# Side-chain swaps in a minibinder against an SLT-domain transglycosylase-like protein

The target, a bacterial transglycosylase-like protein with an SLT domain: MVDVPPSIPLPTCMIEAANLYHIPLRGFLALWLTEGGKPGMKNKNKNGTYDYGAFQVNTIWADKLLADFGVKAEQLQNDFCASAYASAYILKYNIILERGDFWQGVGRYHSNTPARKAWYIGQVYQNSLRF

The starting design, a 71-residue minibinder: MSLEDLYTPEEKEIFKKIEALDEEYFKLGKLTPEMKELEEKYSKIIEKYGKERLRNGSKSSSKEVTVKKRK

Backbone model:
Amino acid sequence: MVDVPPSIPLPTCMIEAANLYHIPLRGFLALWLTEGGKPGMKNKNKNGTYDYGAFQVNTIWADKLLADFGVKAEQLQNDFCASAYASAYILKYNIILERGDFWQGVGRYHSNTPARKAWYIGQVYQNSLRF
Amino acid sequence: MSLEDLYTPEEKEIFKKIEALDEEYFKLGKLTPEMKELEEKYSKIIEKYGKERLRNGSKSSSKEVTVKKRK
């Protein structure tokens, strides 16, 4: 008996975003699962900022994307593909700040505080094992 | 509209090379010399397509495609 590996349906724009920004797809999927967001979601943080949409893009990044590219927070909140491209851009930005280190960039996506960074890296890695 | 419809043959070849290296990058976390060489070409591709995709992500395809799990 020959087993066929299981497969996952993925939105094309998510794959395109990962490829465009040179992000390992497995890692990007794991980040998405770790964030746990979905279109329409708007979650308030303790500091008064919000996390928007499928990839839970924070107000600080949403403000930067608006200023630099005209991306509206409503798009990040409500459109899966807009959120995916924004998240891929942000992750790549953080990877570049970490001089190309993928896992350090993943950690920085969440926080630059060492303990929070390490925790997030662990969460994303654990979710990556599901693929 | 899909970026696949817009990429040149040369750009598609770059993406094929990178796709073949993605598991190594995921496992190592760091760029190899081969990956660093490709990063220069990526910066040009990001500049060419990135702003449009950020501005117009809602117009990109949400059609699903099937991807094999890695095991």

All structures here are predicted, and every binding outcome is computed from them rather than measured.

The site has three parts. The binder's first helix lies over target H22, P24 and F102, its second helix crosses target Y21, F69 and Y85, and its tail pairs with the target strand from S7 to P11. Each candidate is built on and compared with the reference, the best design so far.

## V67->I

Binder V67 makes a backbone hydrogen bond with target I8 and rests on target L10. Against the starting design, the swap computes as flat for binding and is not kept. Isoleucine preserves both contacts, as one might expect of another strand-friendly, beta-branched residue.

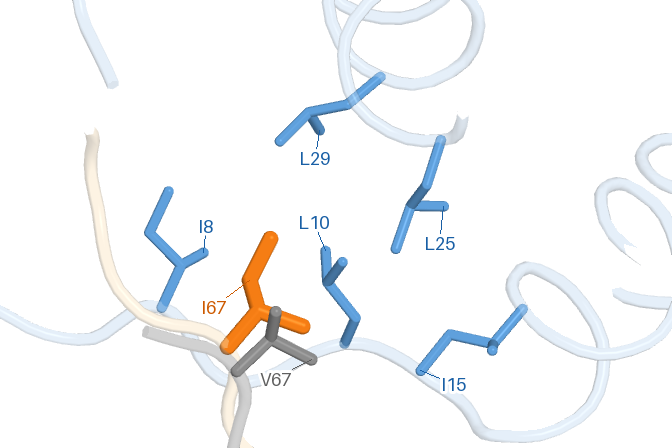
V67->I near target I8, L10 and I15, with the old side chain gray, the new one orange and target residues blue. The close-ups each come from a single predicted structure, whose polar contacts are dashed; the text goes by what most predictions agree on, which may be fewer bonds.

## G57->N + S62->W + K63->H

Binder G57, in the second helix, grazes target A82 and Y85. In the following loop, S62 skims target P11, and the K63 backbone hydrogen-bonds to target T12. The combination likely disfavors complex formation strongly. No reliable pose emerges, so the blame cannot be assigned.

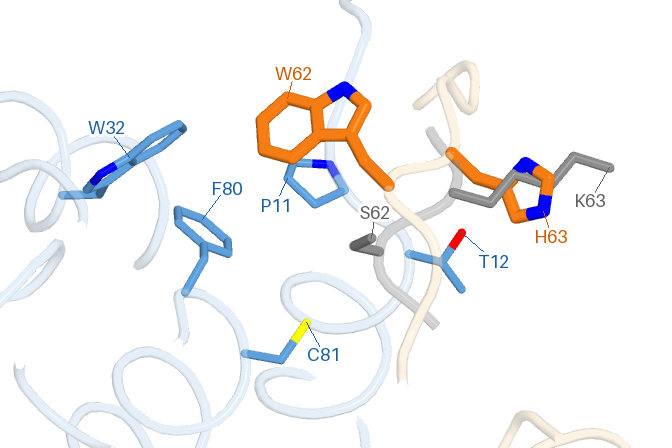
S62->W and K63->H beside target P11, T12 and C81.

## D22->M

Binder D22, in the first helix, sits against target P24. Modeling suggests that methionine greatly loosens binding, leaving no dependable placement. A short polar side chain may suit this spot better than a long greasy one.

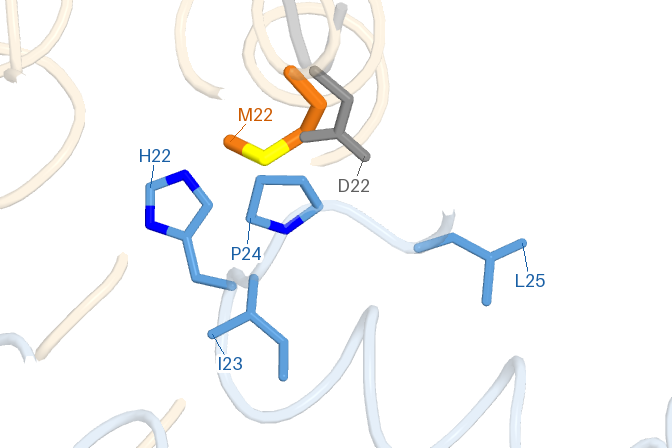
D22->M beside target H22 and P24.

## E39->S + R55->W + S62->M

On the second helix, binder E39 hydrogen-bonds to target H22 and forms a salt bridge with target K92, while R55 lies on target F69 and bonds to its backbone. Binder S62 makes little contact. These swaps appear to impair predicted binding severely. Losing the salt bridge could contribute, but there is no trustworthy complex to check.

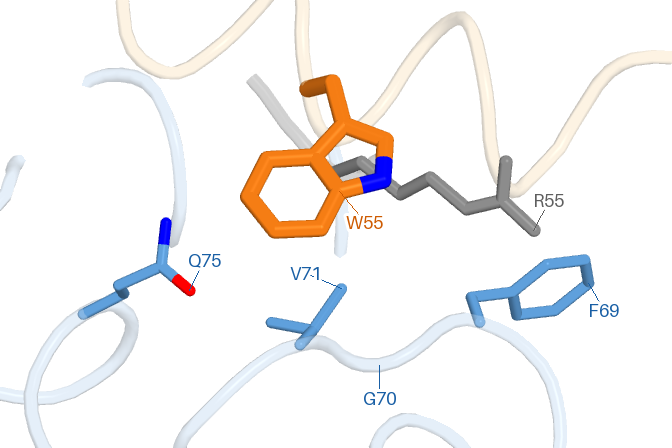
R55->W near target F69, V71 and Q75.

## E4->K + F15->T + E64->D

Binder E4 brushes target E16, F15 in the first helix covers target N19 and L20, and E64 in the strand meets target P9 and L10. Predicted affinity is maintained, and the reference stays. The shorter D64 keeps its partners, K4 grazes target N19, and T15 has no steady contact, suggesting that the ring is dispensable.

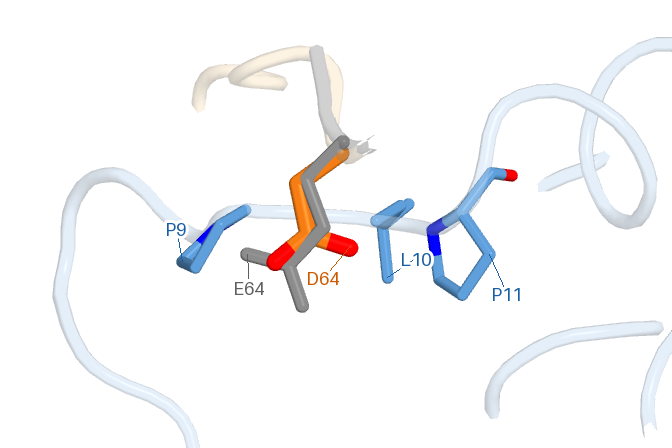
E64->D against target P9, L10 and P11.

## Y7->F

Binder Y7, in the opening loop, only just reaches target L20. Removing its hydroxyl computes as neutral for binding, and the swap is dropped. F7 finds no lasting partner, consistent with a peripheral position in this design.

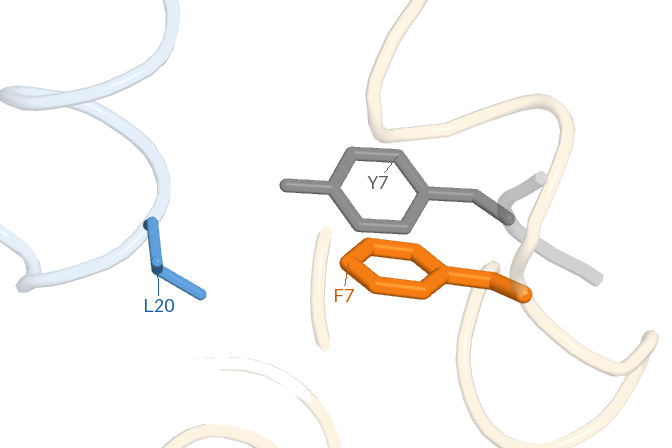
Y7->F near target L20.

## D22->V + Y42->F + V67->Y

Binder D22 touches target P24, Y42 in the second helix leans on target H22, and V67 lies on target L10. Together the swaps likely weigh heavily against complex formation, and the pose becomes uncertain. This is another hydrophobic replacement of D22, though either companion could be responsible.

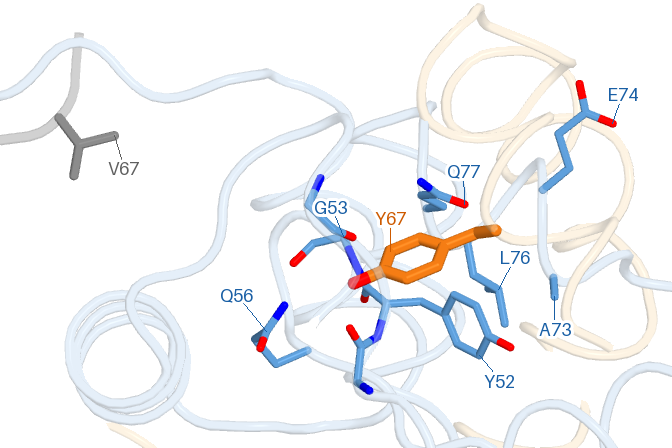
V67->Y with the variant laid onto the earlier design's pose, and target Y52, Q56 and L76 among the residues drawn.

## R70->K

Binder R70, near the tail's end, skims target R26 and F131. The modeled complex suggests that lysine does not change binding, so arginine stays. K70 keeps the positive charge and still only grazes target R26.

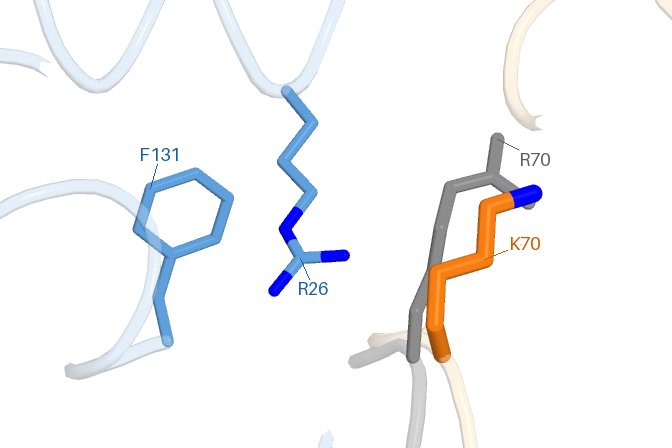
R70->K near target R26 and F131.

## Y25->I + R55->F + V67->I

Binder Y25, in the first helix, nestles among target H22, P24 and F102 and hydrogen-bonds to the target G100 backbone. Binder R55 and V67 rest on target F69 and L10, respectively. The set appears to damage predicted binding badly, with no convincing pose. Since V67->I alone is tolerated, suspicion falls on the other two swaps.

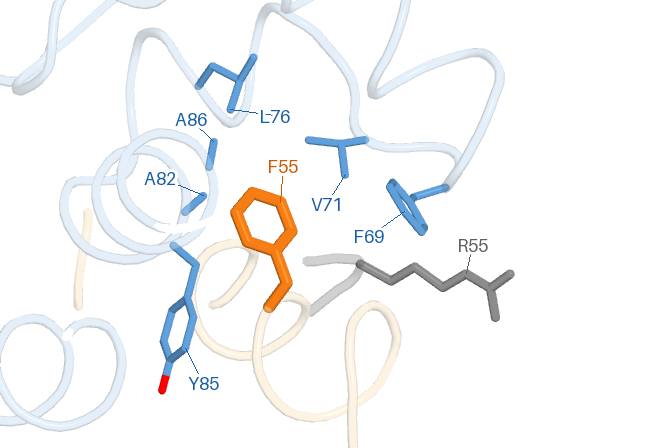
R55->F with the variant laid onto the earlier design's pose, near target F69, V71 and Y85.

## Y25->W

Here binder Y25 alone changes, at its seat among target H22, P24 and F102. The variant's predicted affinity increases, and it becomes the reference.

W25 keeps those partners and the bond to target G100, and also reaches target I95. The indole probably fills this hydrophobic patch more fully while still offering a hydrogen-bond donor. Elsewhere, binder D22 gains a hydrogen bond to target H22, the binder G50 backbone gains one to target Y21, and binder F15 loses its packing.

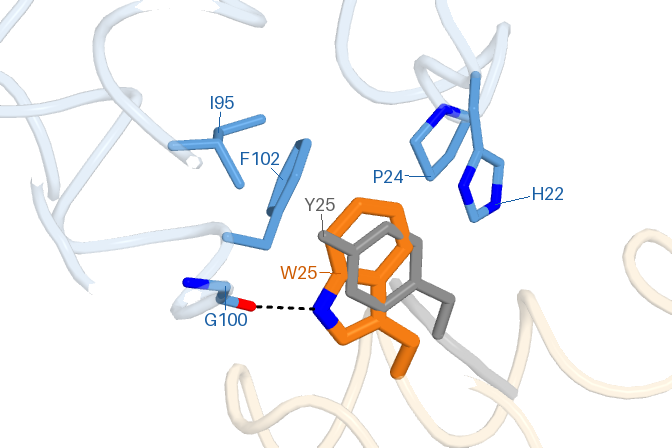
Y25->W among target H22, P24, I95, G100 and F102.

## I18->L + F26->A + K69->L

Binder I18 touches target H22, and F26 lies against target P24, R26, F102 and W103. In the tail, K69 contacts target P6, I8 and F131. The computed result is strongly negative for binding, without a reliable pose. Removing the well-surrounded F26 ring is a plausible cause, but it is not tested alone.

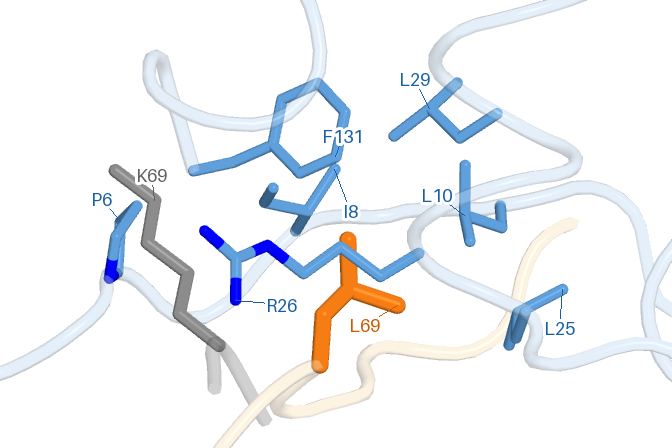
K69->L near target P6, I8 and F131.

## G57->A

Binder G57 is in glancing contact with target D79, C81, A82 and Y85. Adding a methyl here likely disfavors complex formation by a wide margin. The pose shifts: A57 settles on target C13 and E16, binder F26 leaves target P24, and binder L31 leaves target G100. In this background, the cost may come from that rearrangement.

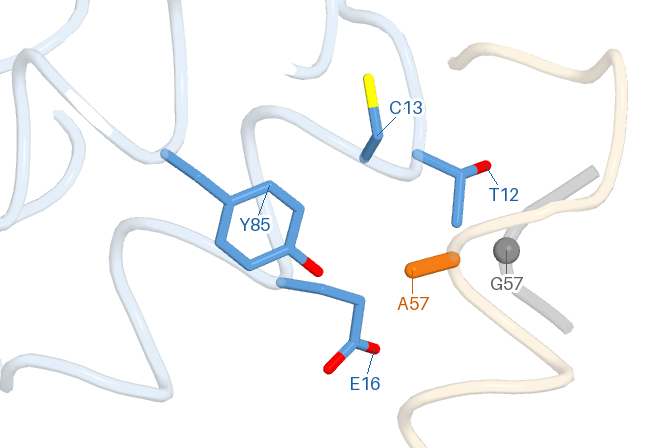
G57->A with the old binder laid onto the new pose, near target C13, E16 and Y85.

## F15->Q

In the reference, binder F15 now only brushes target N19. The modeled complex suggests that glutamine tightens binding, and the swap is carried forward with W25. Q15 has no steady partner, so its own contacts do not explain the gain. Elsewhere, binder D22 picks up target P24 and binder Y42 picks up target L20, while binder F26 loses target P24.

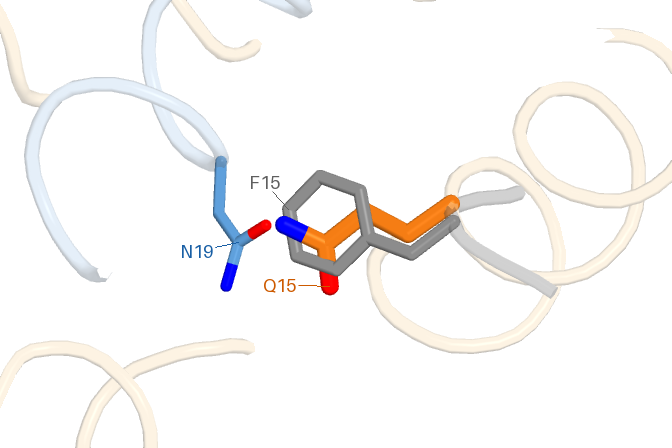
F15->Q near target N19.

## R53->D

Binder R53, in the second helix, forms a salt bridge with target E16 and lies along target L20 and Y85. Aspartate appears to impair predicted binding sharply, and no clear pose remains. It presumably puts a negative charge near target E16 while being too short to replace the packing.

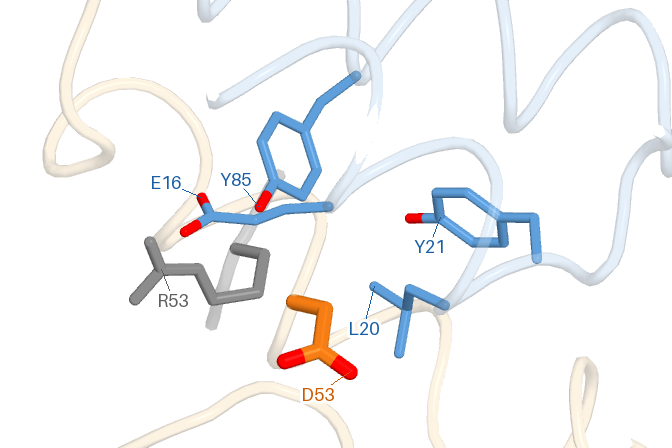
R53->D among target E16, L20, Y21 and Y85.

## E19->L

Binder E19, in the first helix, grazes target N19. Predicted affinity holds level, and the reference is unchanged. Leucine makes equally marginal contact, so it probably buries little surface.

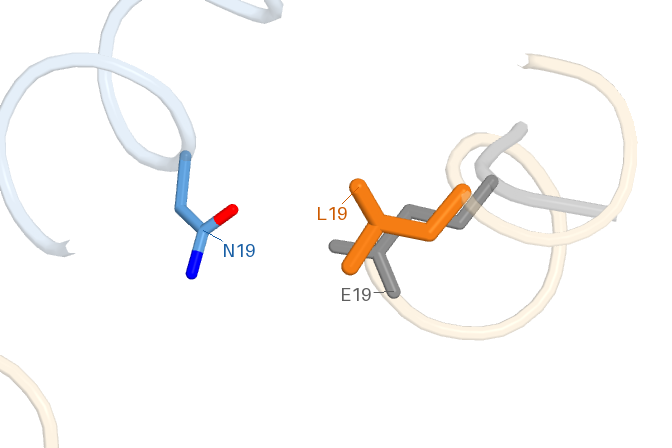
E19->L near target N19.

## G57->A + E64->M + T66->N

Binder G57 skims target A82 and Y85. In the strand, E64 rests on target P9 and L10, and T66 on target S7. Against the reference, the trio computes as positive for binding, and all three swaps are kept.

A57 now sits against target A82 and Y85. M64 extends its contacts to target P11, plausibly because methionine suits this nonpolar stretch, while N66 only brushes the target strand. Binder Y7, Q15 and E19 gain hydrogen bonds to target N19. No single swap can take the credit, and the contrast with G57->A alone suggests that the alanine's effect depends on the surrounding sequence.

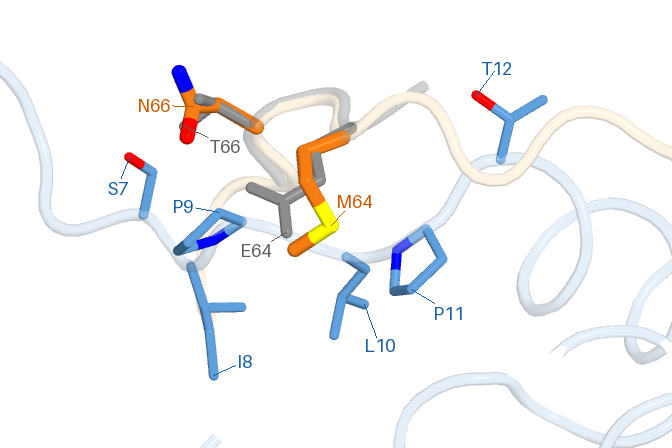
E64->M and T66->N along target S7 to T12.

## R53->Y + A57->T + S62->V

Binder R53 pairs with target E16, A57 fits against target A82 and Y85, and S62 lightly touches target T12 and its neighbors. The combination likely disfavors complex formation greatly and is discarded. With no credible pose, a lost salt bridge and crowding at position 57 remain guesses.

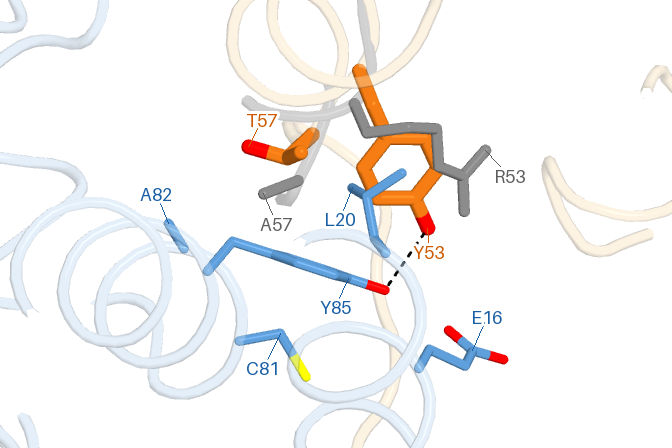
R53->Y and A57->T near target E16, L20, A82 and Y85.

## The final design and what the target wants

The best design carries F15->Q + Y25->W + G57->A + E64->M + T66->N. Its interface is confidently modeled, and it is predicted to bind far better than the start.

Its sequence: MSLEDLYTPEEKEIQKKIEALDEEWFKLGKLTPEMKELEEKYSKIIEKYGKERLRNASKSSSKMVNVKKRK

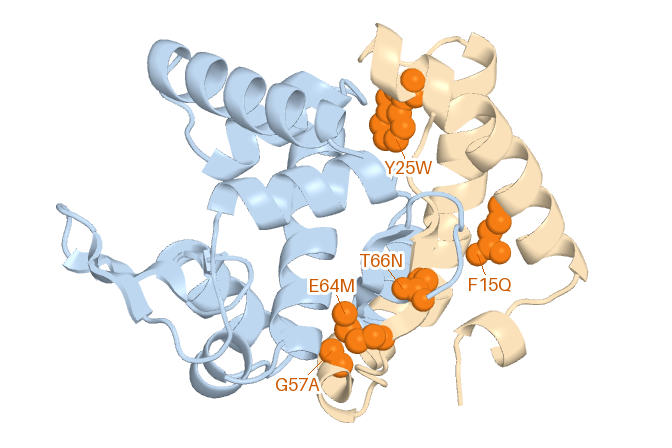
The final complex, with the target pale blue, the binder pale orange and side chains that differ from the start as orange spheres.

On the binder's first helix, the predictions favor large aromatics around target F102: tryptophan at 25, the best-explained single gain, and probably phenylalanine at 26. They also favor aspartate at 22, beside target H22 and P24, and glutamine over phenylalanine at 15.

On the second helix, they favor arginine at 53, opposite target E16. Binder E39 and R55 seem worth keeping, though they change only in groups. Position 57 seems to need a small residue, with alanine succeeding only alongside other swaps. The tail holds on largely through backbone pairing, and accepts valine or isoleucine at 67 and methionine at 64.

The predictions argue against reversing the charge at binder position 53, making 22 hydrophobic, and combinations that strip the rings from 25 or 26 or enlarge S62. The swaps tried at the peripheral positions 7, 19 and 70 bring no predicted gain.